Mutating an antibody against a winged helix-turn-helix regulator

The target is a winged helix-turn-helix transcriptional regulator from a Clostridiales bacterium, possibly just one domain of it.

Target sequence: MDNQMLRKASRMLKTMADPTRLRILLVLGEGEISVKELCEQLGMEQSAISHQLSVLRRERLVTSRRQGRNSLYAPCDHHIYTLIDQVREHVEEL

Starting antibody Fv, numbered sequentially along each chain: VH: EVQLLESGGGLVQPGGSLRLSCAASGFRISTYSMSWVRQAPGKGLEWVSAIRSLTSFTYYADSVKGRFTISRDNSKNTLYLQMNSLRAEDTAVYYCAKSSFGLAYWGQGTLVTVSS VL: DIQMTQSPSSLSASVGDRVTITCRASQSVRIWLNWYQQKPGKAPKLLIYAASNLQSGVPSRFSGSGSGTDFTLTISSLQPEDFATYYCQQELRSSGLTFGQGTKVEIK

The two are predicted to dock like this:
Amino acid sequence: MDNQMLRKASRMLKTMADPTRLRILLVLGEGEISVKELCEQLGMEQSAISHQLSVLRRERLVTSRRQGRNSLYAPCDHHIYTLIDQVREHVEEL
Amino acid sequence: EVQLLESGGGLVQPGGSLRLSCAASGFRISTYSMSWVRQAPGKGLEWVSAIRSLTSFTYYADSVKGRFTISRDNSKNTLYLQMNSLRAEDTAVYYCAKSSFGLAYWGQGTLVTVSS
Amino acid sequence: DIQMTQSPSSLSASVGDRVTITCRASQSVRIWLNWYQQKPGKAPKLLIYAASNLQSGVPSRFSGSGSGTDFTLTISSLQPEDFATYYCQQELRSSGLTFGQGTKVEIK
């Protein structure tokens, strides 16, 4: 792994470690959800949630699709799903 | 080792109520999404309800919305399904399942029969 | 709810046969599609998650493919223990967790 790949990996992990973004990722790890539902479930304003989702999307941690008037978000792919689940399982084993 | 044990099934008249329990061991029920899935005699699988781990947000199949309530008691490590206004078509074996990737762990099921 | 339609509803096959079961979703579920095996009197067993990922302990003769609306479960060489009913299930939590109607695989 070269230095460029190490910097990309480090940036991705730093993005995931943010408390708010980690909460969003943990919720998304249990399945696809709308921005409206994320706001409701996390008790946060839509502008704050939308900002955090844009950061996660830029780092290719989440993806979205349109369903009617809603944008639905999920982890970007199976690798991100697996990572989120392993973190959850490890913490539970404490 | 993950184990799930359903209980509370039985015979009930239409319009009646029943509460199912699912005792979990080997993991903390608060950490994972949990589902109820049912199977009518000789029929396929039908998802009934789920509860998310972090937010405790609940989901219901259209066929049971307004009649069934999923809940959990973290201190007892137990999942519940409160079933009200029961109908003949609710007759099924009810499974609880732990969600991780897909429904990876299932209980043995408990039979609910709704009959006059 | 997202409707899941399996084909065929049943099939007969011999040990060693290649078996293919298809599942179609009424709208895109992206990759969030699971496959289960169920034998009479038993709870279902997860085989494949997220369209193509083999669950731990499941034999490599099982494989899954597809994305969006069309998915396939393949058993490359059918074994005696594979005679069972198979279900697909979408896992787009925001739209419920609906199952297909099942495909029964029987000995010829």
């Amino acid at each position: 792994m070269d230095n460029q790949m190490l910097r990309k990996a480090s940036r991705m992990l730093k993005t995931m470690a943010d408390p708010t973004r980690l909460r969003i990722l943990l919720v998304l790890g249990e399945g696809e959800i709308s921005v409206k539902e994320l706001c409701e479930q996390l008790g946060m304003e839509q502008s704050a949630i939308s900002h955090q989702l844009s950061v996660l999307r830029r780092e290719r941690l989440v993806t979205s699709r349109r369903q009617g008037r809603n944008s639905l978000y999920a982890p970007c792919d199976h690798h991100i799903y697996t990572l989120i689940d392993q973190v959850r399982e490890h913490v539970e084993e404490l | 080792e993950v184990q799930l044990l359903e209980s509370g099934g039985g015979l009930v008249q239409p319009g009646g109520s029943l509460r199912l329990s699912c005792a979990a061991s080997g993991f903390r029920i608060s950490t994972y999404s949990m589902s109820w899935v049912r199977q009518a005699p000789g029929k396929g699988l039908e998802w009934v309800s789920a509860i998310r781990s972090l937010t405790s947000f609940t989901y219901y199949a259209d066929s049971v919305k307004g009649r069934f309530t999923i809940s959990r008691d973290n201190s007892k490590n137990t999942l519940y399904l409160q079933m009200n206004s029961l109908r003949a078509e609710d007759t099924a074996v009810y499974y609880c399942a732990k969600s991780s990737f897909g429904l990876a762990y299932w209980g043995q099921g408990t039979l609910v029969t709704v009959s006059s | 709810d997202i409707q899941m339609t399996q084909s065929p509803s049943s099939l007969s096959a011999s040990v060693g046969d290649r078996v293919t079961i298809t599942c179609r979703a009424s709208q895109s579920v992206r990759i969030w599609l699971n496959w289960y095996q169920q034998k009479p009197g038993k709870a279902p067993k997860l085989l494949i998650y997220a369209a193509s990922n083999l669950q731990s302990g499941v034999p490599s003769r099982f494989s899954g493919s597809g994305s969006g609306t069309d998915f396939t479960l393949t058993i490359s060489s059918l074994q005696p223990e594979d005679f069972a009913t198979y279900y697909c299930q979408q896992e787009l939590r925001s739209s419920g967790l609906t199952f297909g109607q099942g495909t029964k695989v029987e000995i010829k």

All structures and binding effects here come from computation rather than measurement.

Problem: The starting antibody is the first reference, the best design so far. What does heavy-chain S33A do to it?

Solution: Predicted affinity is higher, and this mutant becomes the reference. Ser33, in CDR-H1, only grazes target Glu30, whereas alanine packs against it, suggesting that a small nonpolar group suits this spot. Heavy-chain Arg28 also gains a salt bridge to target Glu92.

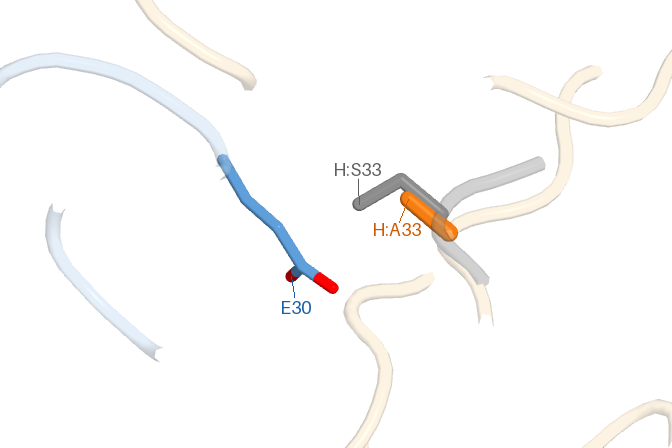
Heavy-chain S33A beside target Glu30, with the old side chain gray, the new one orange and target residues blue, as in all close-ups. The close-ups each come from a single predicted structure, whose polar contacts are dashed; the discussion ignores those that don't recur across predictions.

Problem: How does heavy-chain L54T fare together with light-chain R93Y?

Solution: The pair is predicted to impair binding. In CDR-H2, Leu54 rests on target Arg23, while threonine rests on Val27. In CDR-L3, Arg93 hydrogen-bonds to the backbone of target Glu32 and forms a salt bridge with Glu37; tyrosine shifts to Glu30 and Gly31. Losing a positive charge beside these glutamates may hurt, but neither mutation is tested alone.

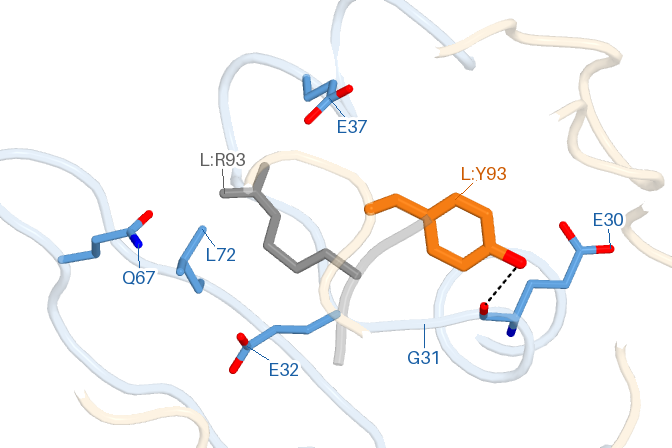
Light-chain R93Y near target Glu30, Gly31, Glu32 and Glu37.

Problem: What follows from light-chain L92I alone?

Solution: Predicted affinity is lower. Both side chains pack against target Glu32, but the backbone-to-backbone hydrogen bond that Leu92 makes with it disappears, as do polar contacts from CDR-H1 to target Glu92. Isoleucine branches next to the backbone and may nudge CDR-L3 in this setting.

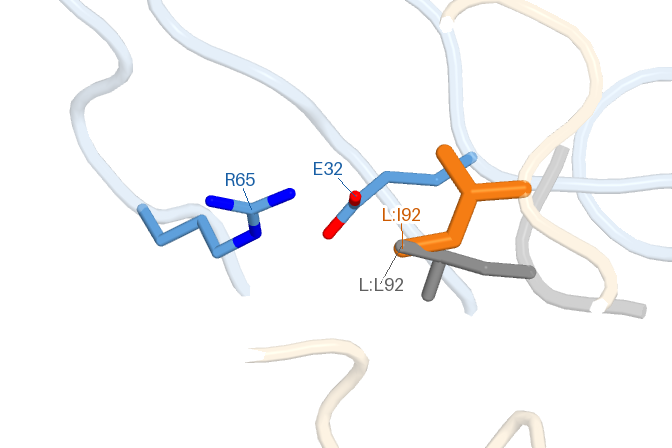
Light-chain L92I with target Glu32 and Arg65.

Problem: What happens with heavy-chain T31Y, Y32Q and F101H plus light-chain R30L?

Solution: This mutant has lower predicted affinity. Heavy-chain Thr31 and Tyr32 both pack on target Arg88, but their replacements engage only Glu92. In CDR-H3, histidine hydrogen-bonds to target Asp85 while giving up phenylalanine's packing on Tyr81 and Thr82. Light-chain Leu30 loses even the faint contacts of arginine. Thinner packing along the target helix is a plausible cause.

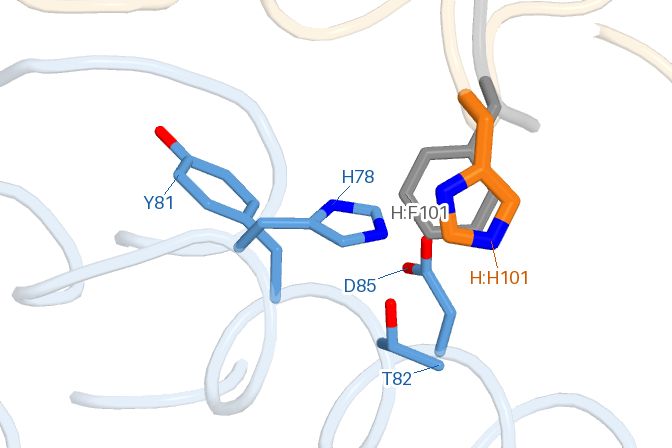
Heavy-chain F101H facing target Tyr81, Thr82 and Asp85.

Problem: Does heavy-chain S53H help or hurt?

Solution: It is predicted to impair binding severely. Ser53, in CDR-H2, hydrogen-bonds to target Glu30 through both its backbone and its hydroxyl. With histidine, the complex cannot be modelled reliably, so the new contacts are unknown. A ring probably crowds a site that fits serine closely.

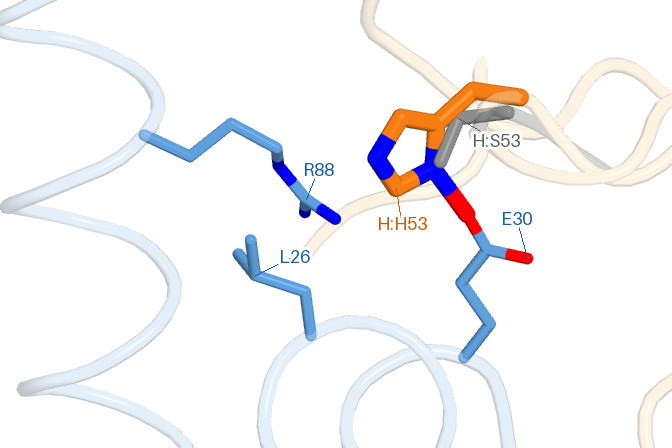
Heavy-chain S53H among target Leu26, Glu30 and Arg88.

Problem: What if heavy-chain S53H comes with T31N, Y32H and T55S in the same chain?

Solution: Predicted affinity is lower than the reference's, and again no dependable arrangement emerges. The original residues hold target Glu30 (Ser53), Gln41 (Thr55) and the stretch from Arg88 to Glu92 (Thr31 and Tyr32). S53H could account for the loss, so little can be learned about its companions.

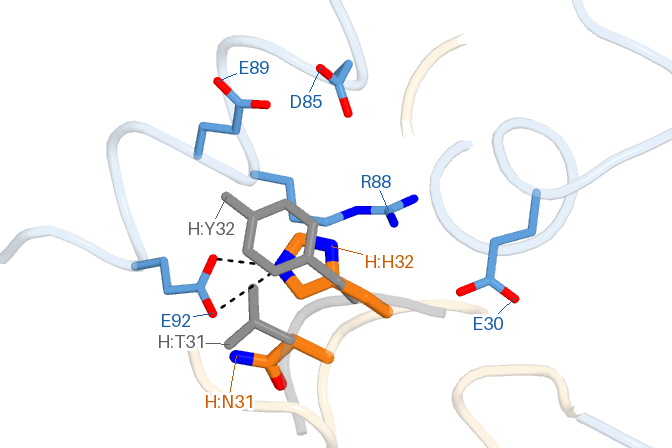
Heavy-chain Y32H and T31N near target Arg88, Glu89 and Glu92.

Problem: What is the effect of heavy-chain A33S and F57R?

Solution: Predicted affinity is much lower. The reference packs Ala33 on target Glu30 and Phe57 on Glu40 and Gln41, whereas the mutant's placement is too uncertain to read. Restoring serine undoes the earlier gain, and arginine removes a flat aromatic surface, which a possible attraction to Glu40 may not replace.

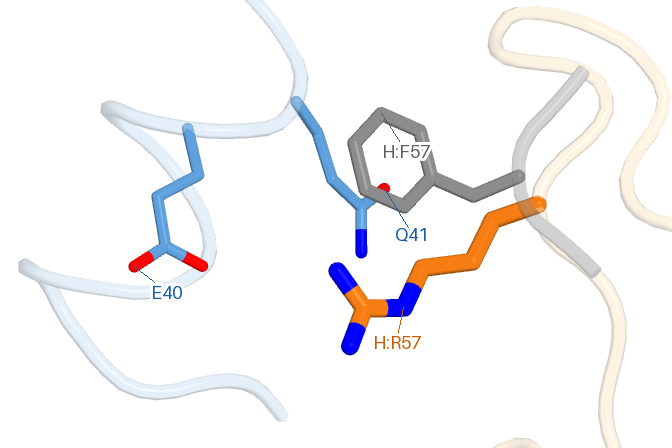
Heavy-chain F57R beside target Glu40 and Gln41.

Problem: How does heavy-chain F101P with light-chain E91S compare?

Solution: The pair is predicted to improve binding and is carried forward. Proline only brushes target Tyr81 and Asp85, where phenylalanine packed. Light-chain Glu91 has no lasting target contact, and serine just reaches Gly31. Heavy-chain Tyr32 and Ser53 gain hydrogen bonds to target Glu89 and Arg88, while Ser100 loses one to Glu89. These contacts do not clearly explain the gain; proline may stiffen CDR-H3, or removing a negative charge may suit this acidic surface.

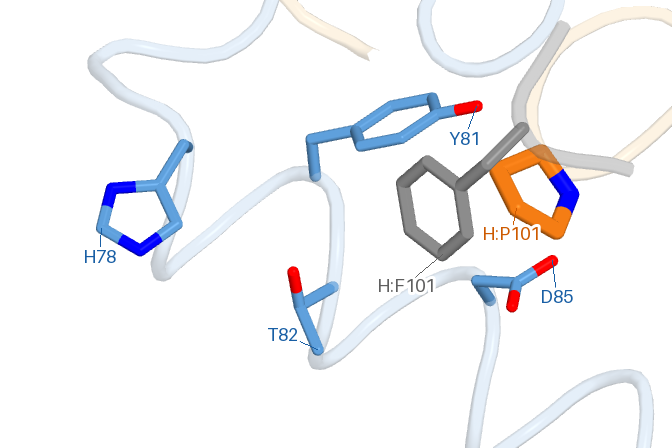
Heavy-chain F101P opposite target Tyr81, Thr82 and Asp85.

Problem: What comes of heavy-chain T31S and light-chain I31D?

Solution: Predicted affinity is higher, so both mutations join the reference. Heavy-chain Ser31 keeps threonine's hydrogen bond to target Glu92, with less packing. In CDR-L1, aspartate replaces isoleucine's packing on target His78 with a hydrogen bond, and neighboring Trp32 settles onto target Gly29, Gly31 and Pro75. The gain may come from this closer light-chain fit, though the pair is not separated.

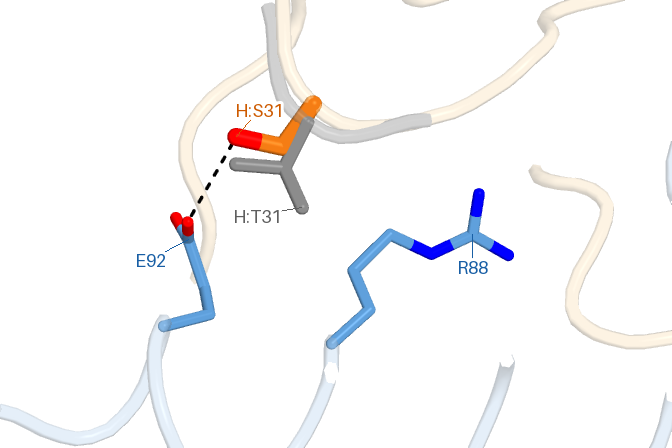
Heavy-chain T31S with target Arg88 and Glu92.

Problem: Where do heavy-chain L54M and light-chain D31R lead?

Solution: They are predicted to impair binding. Methionine keeps leucine's contact with target Arg23 and adds Leu26. Arginine, however, loses aspartate's hydrogen bond to target His78 and finds no stable partner, and light-chain Ala50 slips off His78 too. The loss around this histidine seems the likelier cause.

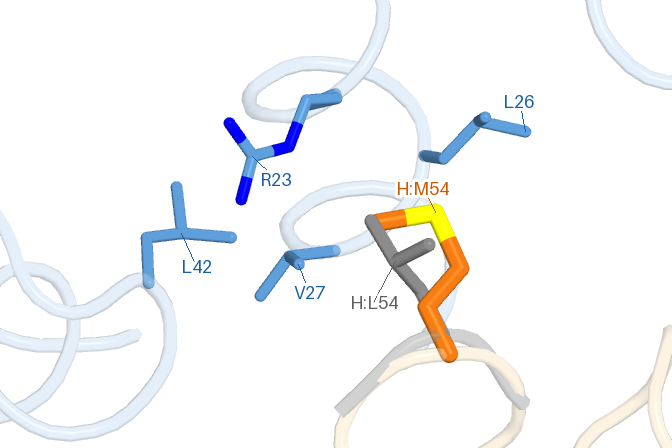
Heavy-chain L54M near target Arg23, Leu26 and Val27.

Problem: What do heavy-chain S53R and T55V do together?

Solution: The mutant's predicted affinity is far lower. Arg53 forms a salt bridge with target Glu30 where serine's hydroxyl bonded, but brings its charge close to target Arg88. Val55 still packs on target Gln41 yet has no hydroxyl to bond with it, and heavy-chain Arg52 and Tyr59 lose their bonds to Gln41 as well. Bulk at position 53, repulsion and the broken network probably outweigh the new salt bridge.

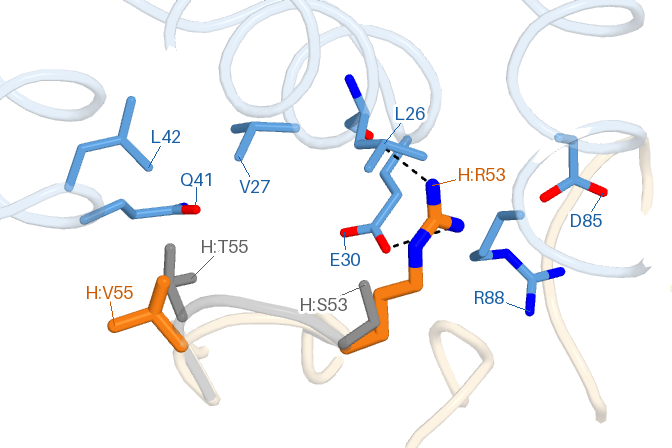
Heavy-chain S53R and T55V around target Glu30, Gln41 and Arg88.

Problem: How much does light-chain S94Q matter?

Solution: Predicted affinity is essentially unchanged, and the reference keeps serine. Both residues hydrogen-bond from CDR-L3 to the backbone of target Glu30. Glutamine adds packing there, perhaps offset by the cost of ordering a longer side chain.

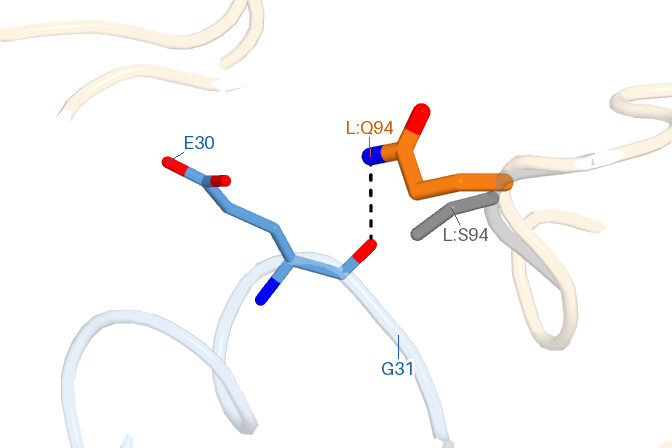
Light-chain S94Q next to target Glu30 and Gly31.

Problem: What results from heavy-chain T55I and P101R with light-chain R30Y and A50Q?

Solution: Together they are predicted to impair binding greatly. Heavy-chain Ile55 loses threonine's hydrogen bond to target Gln41, and Tyr59 loses its own. Light-chain Tyr30 trades arginine's bond to the backbone of target Cys76 for packing on Arg65. Heavy-chain Arg101 adds salt bridges to target Asp85 and Glu89, and light-chain Gln50 reaches Tyr81 as well as His78. These additions apparently cannot compensate, though no single mutation can be blamed.

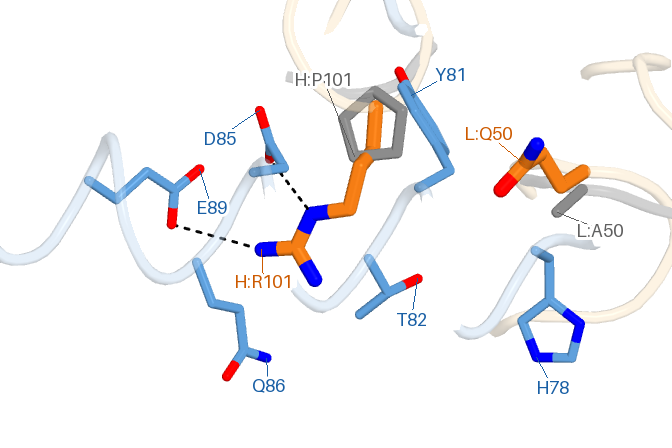
Heavy-chain P101R and light-chain A50Q near target His78, Tyr81, Asp85 and Glu89.

Problem: How does the antibody respond to heavy-chain R52K and light-chain R93T?

Solution: Predicted affinity stays about level, and neither mutation is kept. Heavy-chain Arg52 forms a salt bridge with target Glu30 and hydrogen-bonds to Gln41 and the Val27 backbone; lysine instead packs on Glu30 and bonds to its backbone. Light-chain Thr93 gives up arginine's salt bridge to target Glu32 but escapes its proximity to the like-charged Arg65. Gains and losses may cancel.

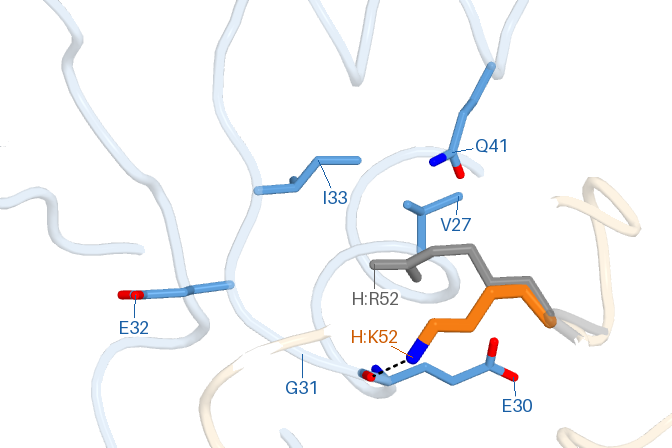
Heavy-chain R52K with target Val27, Glu30 and Gln41.

Problem: What about heavy-chain R52I on its own?

Solution: Predicted affinity falls sharply. Isoleucine packs on target Val27 but makes none of arginine's polar contacts with Val27, Glu30 or Gln41. Taken with the lysine mutant, this suggests that position 52 needs a long, positively charged hydrogen-bond donor near Glu30.

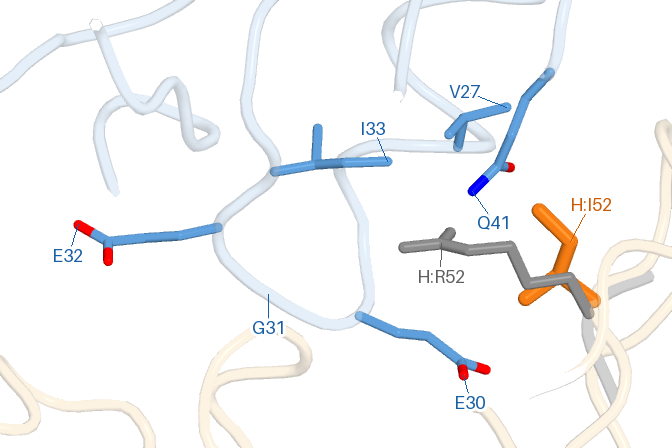
Heavy-chain R52I among target Val27, Glu30 and Gln41.

Problem: What is the outcome of heavy-chain R28T, L54V and F57Y with light-chain L92I?

Solution: This set is predicted to improve binding and becomes the reference. Heavy-chain Val54 packs on target Arg23, Leu26 and Val27, where leucine met only Arg23, and nearby Thr55 now reaches target Leu42. Tyr57 stays on target Gln41 but leaves Glu40, and Thr28 retains little of arginine's contact with Glu92. Light-chain Ile92 this time preserves the backbone bond to target Glu32, so its earlier cost may depend on context. Snugger nonpolar packing by CDR-H2 is a plausible but unisolated source of the gain.

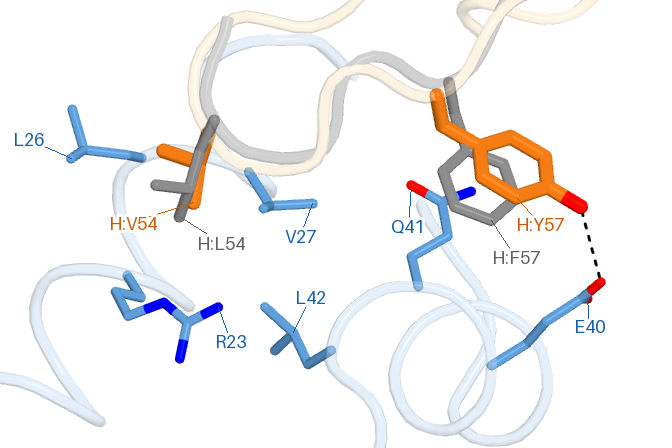
Heavy-chain L54V and F57Y near target Arg23, Leu26, Val27 and Gln41.

Problem: How do heavy-chain A33H, V54E and T55N fare with light-chain W32L?

Solution: Predicted affinity is much lower. Heavy-chain His33 loses alanine's packing on target Glu30, and Arg52 loses its salt bridge there. Glu54 puts a charge against nonpolar target Leu26 and Val27, while Asn55 still bonds to Gln41 but leaves Leu42. Light-chain Leu32 touches target Glu30 instead of covering Gly29, Gly31 and Pro75 as tryptophan does. Any of these changes could contribute.

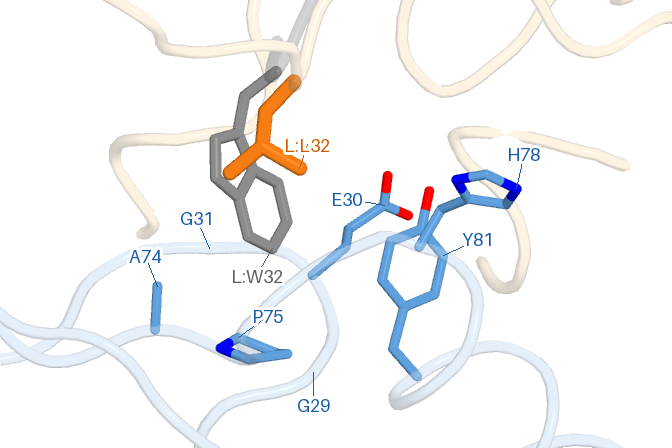
Light-chain W32L beside target Gly29, Glu30, Gly31 and Pro75.

The best design overall carries heavy-chain R28T, T31S, S33A, L54V, F57Y and F101P with light-chain I31D, E91S and L92I. Its interface is modelled with confidence, and its predicted affinity is far higher than that of the starting antibody.

Final sequence: VH: EVQLLESGGGLVQPGGSLRLSCAASGFTISSYAMSWVRQAPGKGLEWVSAIRSVTSYTYYADSVKGRFTISRDNSKNTLYLQMNSLRAEDTAVYYCAKSSPGLAYWGQGTLVTVSS VL: DIQMTQSPSSLSASVGDRVTITCRASQSVRDWLNWYQQKPGKAPKLLIYAASNLQSGVPSRFSGSGSGTDFTLTISSLQPEDFATYYCQQSIRSSGLTFGQGTKVEIK

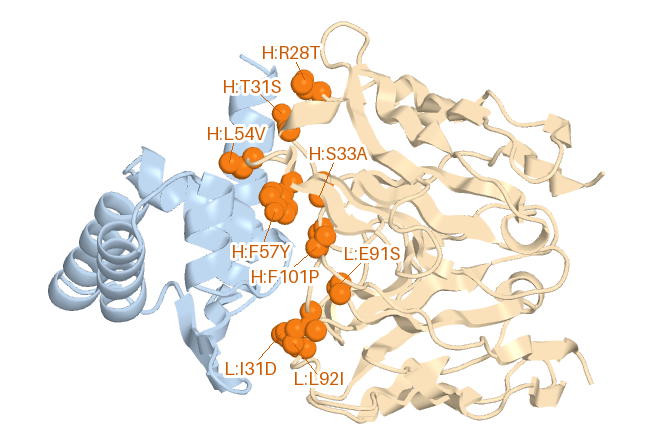
The final complex, with the target pale blue, the antibody pale orange and side chains that differ from the start shown as orange spheres.

The predictions favor a binder centered on target Glu30, with heavy-chain alanine at 33, a long positive side chain at 52 and a small hydrogen-bonding serine at 53. Single mutations support these preferences most directly. Combined mutants suggest a compact nonpolar residue at heavy-chain 54 for target Leu26 and Val27, and threonine at 55 with an aromatic ring at 57 for Gln41. Heavy-chain Ser31, Tyr32, Ser100 and Pro101 line the target helix from Tyr81 to Glu92.

On the light chain, the favored design lays Trp32 over target Gly29, Gly31 and Pro75, places Asp31 and Ala50 near His78, and keeps the backbone bond from position 92 to Glu32. The predictions argue against bulk at heavy-chain 53 and a nonpolar residue at 52, and more tentatively against losing the hydroxyl at 55. Although this surface is rich in acidic residues, every mutant that introduces an arginine has lower predicted affinity, even when it forms new salt bridges.